Biochemist: The site on this acid sugar phosphatase from Lactobacillaceae is mostly loops, mixing charges and amides with a few greasy side chains. How does a minibinder satisfy such a mixed surface?

The target: MEHYAGYLIDLDGTIYQGKTQIPTAQAFMQRLIDSGQPYLFVTNNSTRTPADVAENLQQNHHVPTTAAHVYTTAIATADYLKRQAETNGQALTAYAIGEQGLRTALTNVGFTLVEDSSKTPTFVVVGLDRDVTYEKFVQAVLAIQHGAKFIATNLDTNIPNQRGMLPGAGAVVDFVRYATGIEPLAIGKPSTIIMEEALRKLALSATETVMVGDNLQTDIQAAVNAGMDSLMTLTGLSQPADIERLKIQPTHIVADLIEWQV

The starting binder, 77 residues long: MSEKYLAMNPEEQERFEELKEVAMGVIRFMFRQQGVEFTPEIEARVDAQLDDADLDGDEDFSANMESIYYEELRLAR

A model of the two together, with the target as the first chain:
């Protein structure tokens, strides 16, 4: 079956390659947008807001999308944790190591962000925080020791920058992991969590929806984990030889999204 | 040397040379993380691409690194 009711779509390597436009991916997105089929961009990128992502797509890649179509790990974390806390009868409380994007995502769904460990929050949420301090680590570590659940928005190791390869969210998470000896629950791809939350946002089932991506270990693996079909494009990171090596089988493979009818 | 480089004043040229050195290191690191050999052939192509890249500004720098990395990784396979 090559017709899907909705689409989950990766960005880097799929719709564009850094600064480089992929004109056929732009054309694919135009066909998808014109069709009216529901879609979301699902990204592990933790450094951009949905508005910034949409602006880049509009201005630099000519995709007439909106911030409402951007589903980040910060948003997925907030959605997932709210649902978990409500299901378990727990307070919507968190201690967050993270920047304004993560903090706003949590408060938008009703979380109270605690300032210290005087009362143990339900969750400790750790993402990239370029102004992190030893005291912030102390508060997170103590809360986890007292029973708060350890959540990581994503585990990216590095960020390219004019100064070099800077520490990514994973480095911040590892400080807390090392000090507690407790592994975090990670939200981003290849986790099923971000995929299931995205499907809920679209109001579609896994069998009605296809994951479009270029990366076997994140995009395609996330689809496999979530019981979704996948469409691997060869314009990005992974190539057919990697399928055998990694033992991760996409449902569909196209050299380029020009080959795909929506 | 690119025409863009030759049009720069000496201060701009020094800044560009510094950014280019950082950029080469970033791309080499990205290849290492992927487990793909950063051959002298790849390095030469990266060097040429960096000569024409806009390396000013954090977003332009990062986007250019990703573009060069993806293209060279595809060719290396």
């Amino acid at each position: 079956m090559e017709h899907y009711a909705g689409y989950l779509i990766d960005l880097d390597g799929t719709i564009y390659q850094g600064k480089t436009q992929i004109p056929t991916a732009q054309a694919f997105m135009q066909r998808l947008i014109d069709s009216g089929q529901p879609y979301l961009f699902v990204t592990n990128n933790s450094t951009r807001t949905p508005a910034d992502v949409a602006e880049n797509l509009q201005q630099n890649h000519h995709v007439p999308t909106t911030a409402a179509h951007v589903y980040t790990t910060a948003i997925a974390t907030a959605d997932y944790l709210k649902r978990q806390a409500e299901t378990n009868g727990q307070a919507l409380t968190a201690y967050a190591i993270g920047e304004q994007g993560l903090r706003t995502a949590l408060t938008n769904v009703g979380f109270t962000l605690v300032e210290d460990s005087s009362k143990t929050p339900t969750f400790v949420v750790v993402g990239l925080d370029r102004d992190v301090t030893y005291e912030k680590f102390v508060q997170a570590v103590l809360a986890i020791q007292h029973g708060a659940k350890f959540i990581a928005t994503n585990l990216d190791t590095n960020i390219p920058n004019q100064r070099g390869m800077l520490p990514g969210a994973g480095a911040v998470v590892d400080f807390v992991r090392y000090a507690t000896g407790i592994e975090p629950l990670a939200i981003g791809k290849p986790s099923t969590i971000i995929m299931e939350e995205a499907l809920r946002k679209l109001a579609l089932s896994a069998t009605e929806t296809v994951m479009v991506g270029d990366n076997l270990q994140t995009d395609i693996q996330a689809a496999v984990n979530a019981g979704m079909d996948s469409l691997m494009t060869l314009t990005g990171l992974s190539q057919p030889a990697d399928i055998e090596r990694l033992k991760i089988q996409p449902t569909h493979i196209v050299a380029d999204l020009i080959e795909w009818q929506v | 040397m690119s025409e863009k480089y030759l049009a720069m004043n000496p201060e701009e040229q020094e800044r560009f040379e510094e950014l280019k050195e950082v950029a080469m290191g970033v791309i080499r690191f990205m290849f290492r993380q992927q487990g793909v050999e950063f051959t002298p052939e790849i390095e030469a192509r990266v060097d040429a691409q960096l000569d024409d890249a806009d390396l000013d500004g954090d977003e332009d720098f990062s986007a250019n690194m990703e573009s060069i990395y993806y293209e060279e990784l595809r060719l290396a396979r």

Structural biologist: Every structure and binding outcome here is computed, not measured. Initially, the binder's helix 2 lies across target P160 to M165, while helix 4 runs past target D12, K19 and L237. Each candidate is compared with the template, the best design so far.

Biochemist: What do F29Y and F61R do?

Structural biologist: The candidate is predicted to bind far worse. Binder F29 rested against target N158 and M165, and F61 against N161 and Q162. Both swaps add polarity, but without a reliable pose I can't separate them.

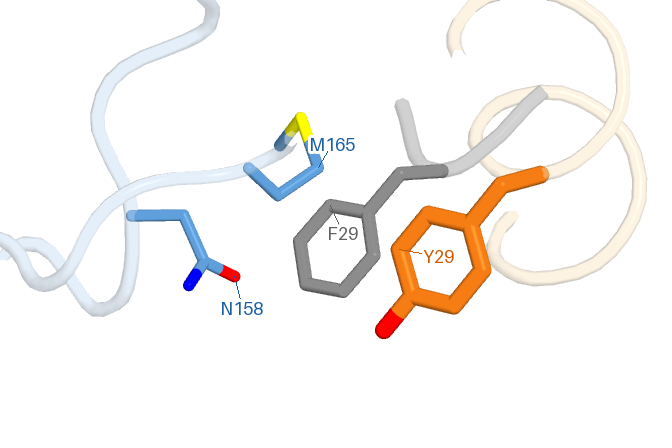
F29Y near target N158 and M165, with the old side chain gray, the new one orange and target residues blue. These views use one predicted model apiece and draw its polar contacts as dashes; only those that persist from model to model count as bonds in the text.

Biochemist: And R15L with L55M?

Structural biologist: Predicted binding is about unchanged, so the template stays. Binder R15 only grazed target Q162, and M55 keeps leucine's backbone hydrogen bond to that residue.

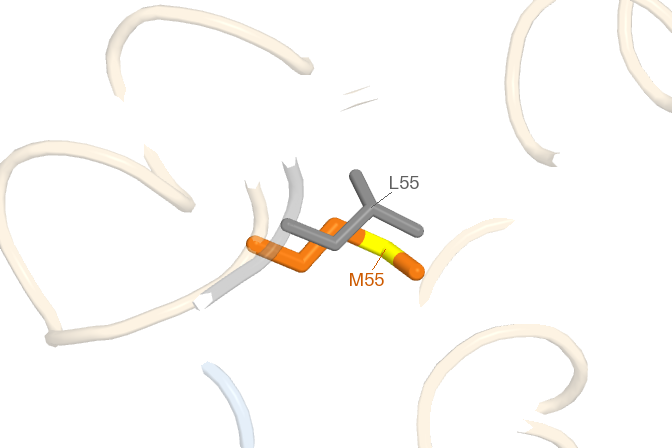
L55M, with no target residue close enough to draw.

Biochemist: What about N64S?

Structural biologist: It is predicted to bind better and becomes the template. Either side chain merely brushes target K19, but binder D54 now forms a salt bridge with that lysine, so the benefit may be indirect.

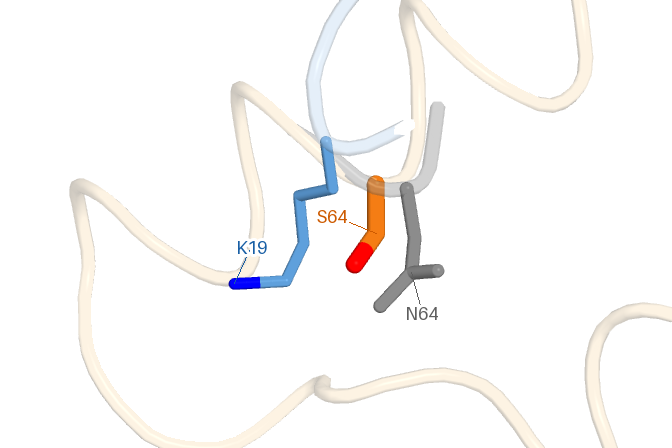
N64S beside target K19.

Biochemist: How does L55E fare?

Structural biologist: It is computed to be highly unfavorable, and no trustworthy pose emerges. Leucine bonded to target Q162 through its backbone, which glutamate also has. Perhaps the binder's loop needs a nonpolar side chain to hold its shape.

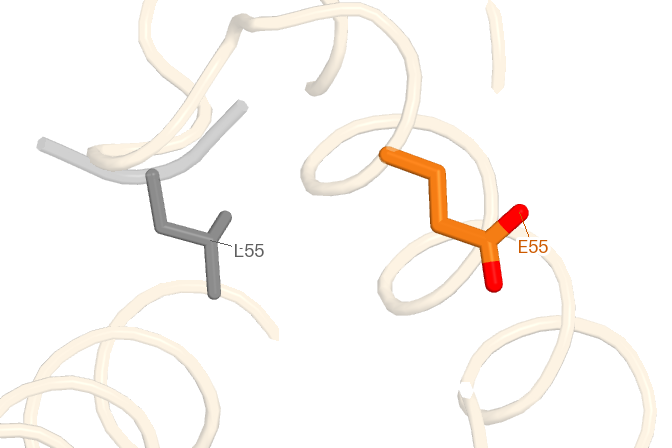
L55E laid onto the template's pose, with no target residue close enough to draw.

Biochemist: Suppose we combine A63D and E66K?

Structural biologist: The pair is predicted to stabilize the complex and is carried forward. Binder E66 sat near target D12, acid against acid, whereas K66 makes a salt bridge there. Binder D63 keeps alanine's backbone hydrogen bond with target K19 and pairs with R48, though it also approaches D12. Better charge matching is the likely reason, but neither swap is isolated.

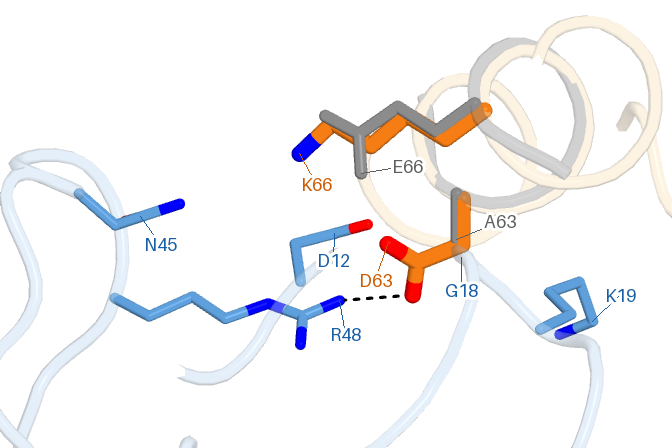
A63D and E66K among target D12, G18, K19, N45 and R48.

Biochemist: What happens with M65R?

Structural biologist: Much worse binding is predicted. Methionine lay against target P160, while arginine leaves it and only skims Q162. A charged group probably suits the proline ring poorly. Binder L55 and D58 also lose their hydrogen bonds to target Q162 and N161.

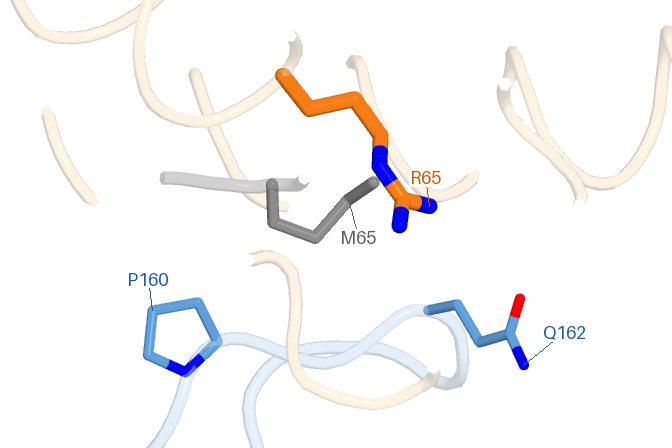
M65R near target P160 and Q162.

Biochemist: And V22L together with E59K?

Structural biologist: They are predicted to destabilize the complex severely, leaving no dependable pose. Binder V22 nestled against target Q162 and R163, and E59 paired with R48. Leucine might crowd its spot, or lysine might repel R48.

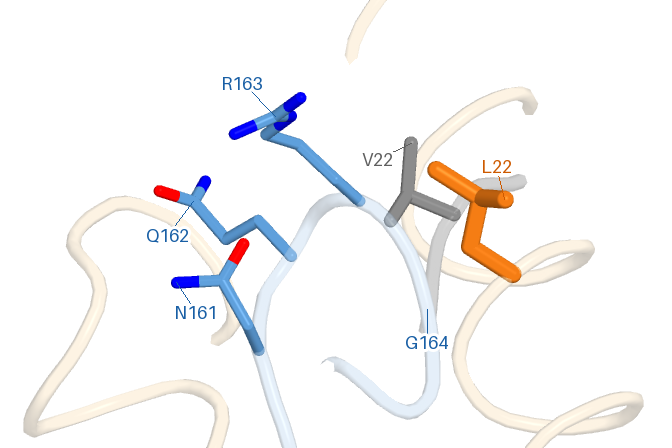
V22L by target N161, Q162, R163 and G164.

Biochemist: How about D58E and Y69F?

Structural biologist: This candidate is computed to be favorable and takes over as the template. Binder E58 retains aspartate's hydrogen bond to target N161. Where tyrosine hardly reached target L237, F69 settles against it, joined by binder L73. That nonpolar contact may help, though the swaps share the credit.

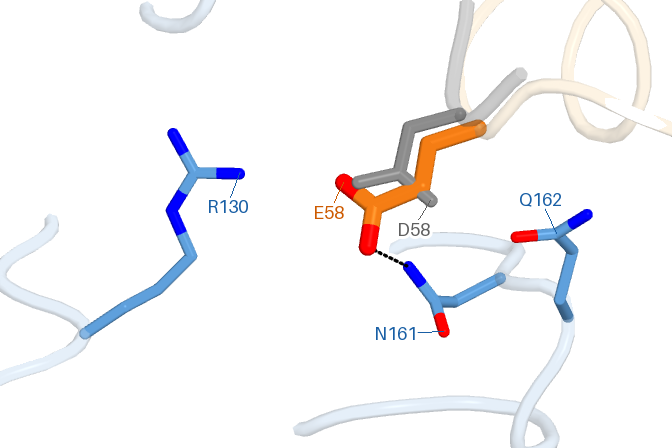
D58E near target R130, N161 and Q162.

Biochemist: What comes of Y70K with R77T?

Structural biologist: Predicted binding is far worse. Binder Y70 hydrogen-bonded to target D12 and lay against G13, Q17 and G236. Lysine bridges to D12 but gives up that broad contact, and binder K66 loses its own bridge. T77 also drops arginine's hydrogen bonds to the backbone of target L234 and G236, so either swap could be responsible.

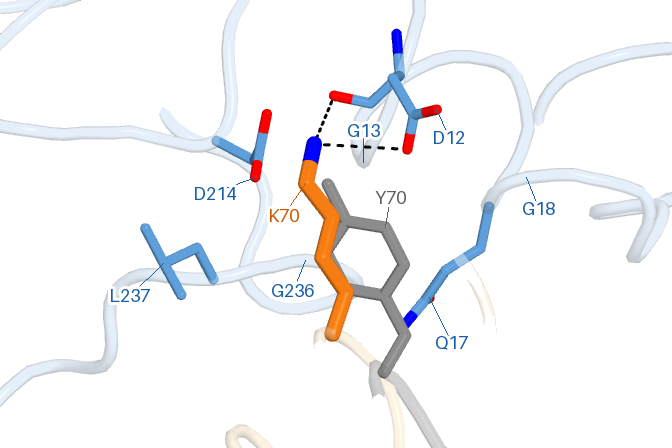
Y70K among target D12, G13, Q17, G18, D214, G236 and L237.

Biochemist: And L55Q with E58D?

Structural biologist: Together they are predicted to bind worse. The hydrogen bonds from binder positions 55 and 58 to target Q162 and N161 disappear, as does binder D54's bridge to target K19. This fits a nonpolar preference at 55, although the shorter acid could contribute.

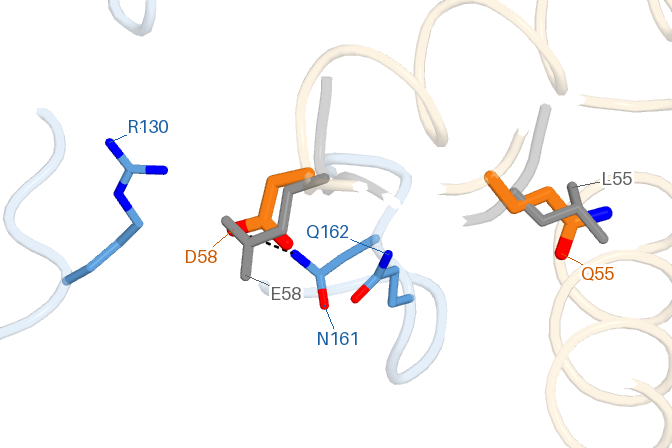
E58D and L55Q near target R130, N161 and Q162.

Biochemist: What does I42T do?

Structural biologist: It is computed to be roughly neutral, and the template stands. Neither residue at this spot in the binder's helix 3 makes lasting contact with the target.

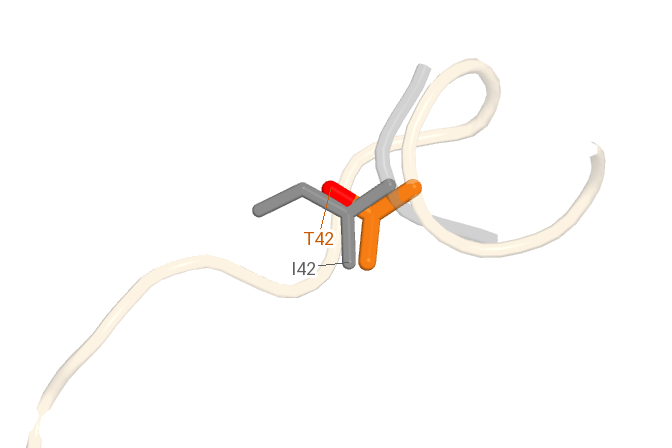
I42T, with no target residue close enough to draw.

Biochemist: What about V26A and D63N?

Structural biologist: The prediction is a strongly destabilized complex. Binder V26 covered target P160, G164 and M165, but alanine reaches only M165. Binder N63 escapes the repulsion from target D12 yet forfeits the bridge to R48. Either loss could matter.

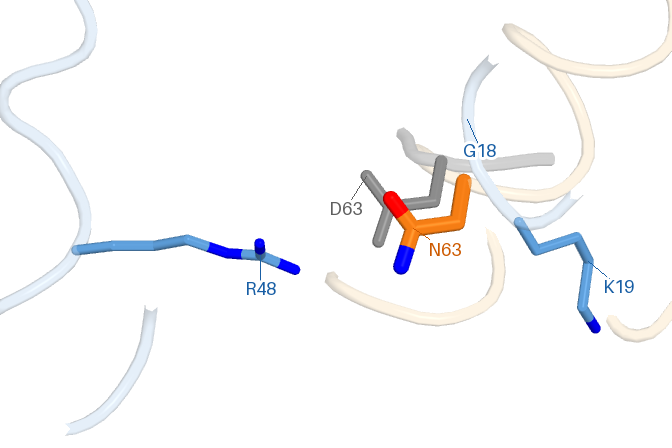
D63N beside target G18, K19 and R48.

Biochemist: And Q34R paired with F61M?

Structural biologist: That pairing is computed to be unfavorable. Binder R34 gains contact with target L237, but M61 touches only Q162, where phenylalanine also covered N161. Binder V22 slips off Q162 too. The flat ring may fit those amides better, though it wasn't changed alone.

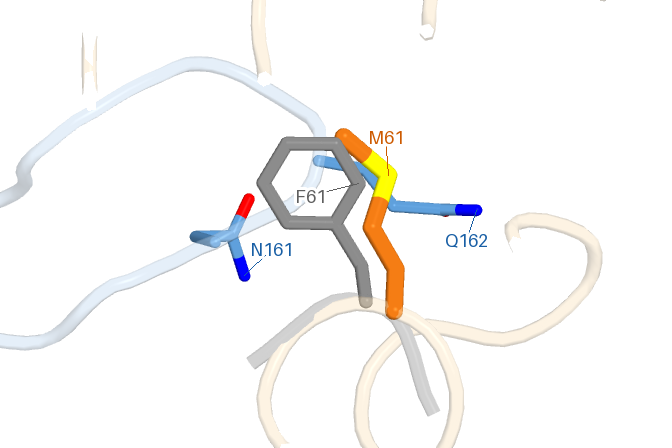
F61M near target N161 and Q162.

Biochemist: How do V26Q and E58D fare?

Structural biologist: They are predicted to bind much worse. Binder Q26 keeps valine's contacts and adds hydrogen bonds to the backbone of target N161 and G164, while D58 still bonds to N161. However, binder V22 loses target Q162 and R163, and F29 loses N158. The longer glutamine may displace its neighbors on helix 2.

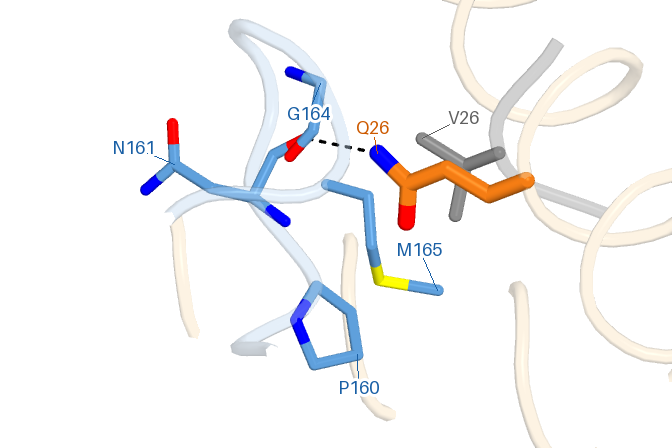
V26Q against target P160, N161, G164 and M165.

Biochemist: What about E21D, A23G and S62A?

Structural biologist: The trio is predicted to bind better and becomes the template. Binder positions 21 and 23 have no persistent target contact before or after. A62 meets target P160 as serine did, and binder M30 now joins it, while L73 leaves target L237. Less polar surroundings may suit the proline, but the contacts don't single out a cause.

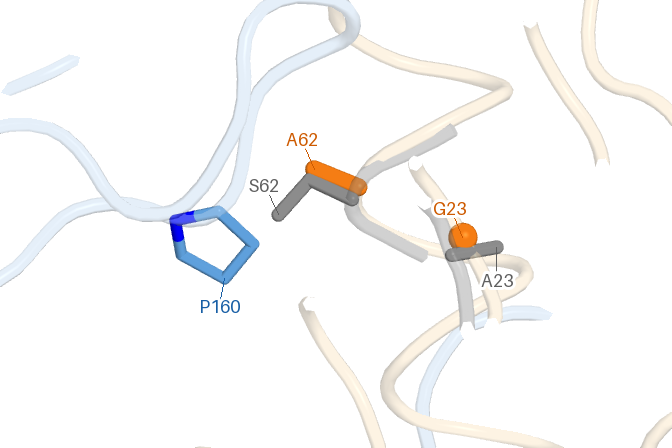
S62A and A23G, shown with target P160.

Biochemist: And E58D, K66Y and Y70R?

Structural biologist: These swaps are computed to be very unfavorable. Binder D58 hydrogen-bonds to target N161, which E58 only grazed in this template. Y66 trades the bridge to target D12 for contact with P160. R70 takes up that bridge but loses target G13 and G236, and binder D63 and S67 shed hydrogen bonds to the backbone of target K19 and T20. Pairing with D12 is apparently not enough by itself.

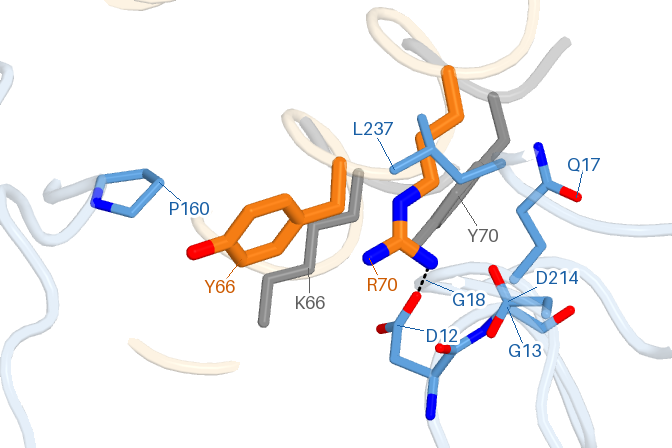
Y70R and K66Y among target D12, G13, Q17, G18, P160, D214 and L237.

Biochemist: Which design comes out best overall?

Structural biologist: The one carrying E21D, A23G, D58E, S62A, A63D, N64S, E66K and Y69F. It is predicted to bind far better than the start, with a confidently modelled interface.

Its sequence: MSEKYLAMNPEEQERFEELKDVGMGVIRFMFRQQGVEFTPEIEARVDAQLDDADLDGEEDFADSMKSIFYEELRLAR

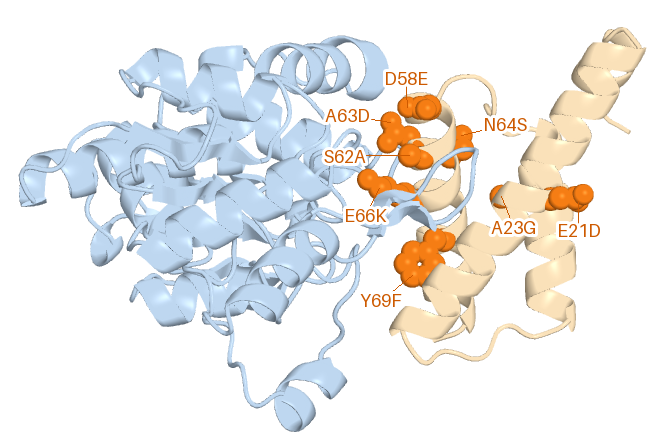
The final complex, with the target pale blue, the binder pale orange and side chains that differ from the start as orange spheres.

Biochemist: So what does this target want from a binder?

Structural biologist: The predictions favor nonpolar cover along target N158 to M165, from compact valines at binder 22 and 26, phenylalanines at 29 and 61, and alanine at 62. They also favor methionine over arginine at binder 65, and leucine or methionine at 55.

Around the target's charges, they favor acids at binder 54, 59, 60 and 63 facing K19 and R48, and lysine at 66 facing D12. Binder Y70 adds a broad ring beside D12, F69 covers target L237, and S67 and R77 hydrogen-bond to the target's loop backbone. Many of these preferences come from combined swaps and remain tentative.

The predictions argue against charge at binder 55 or 65 and, less directly, against resizing the valines or trading interface rings for basic side chains. A new hydrogen bond or salt bridge seems a poor bargain when it costs the surrounding fit.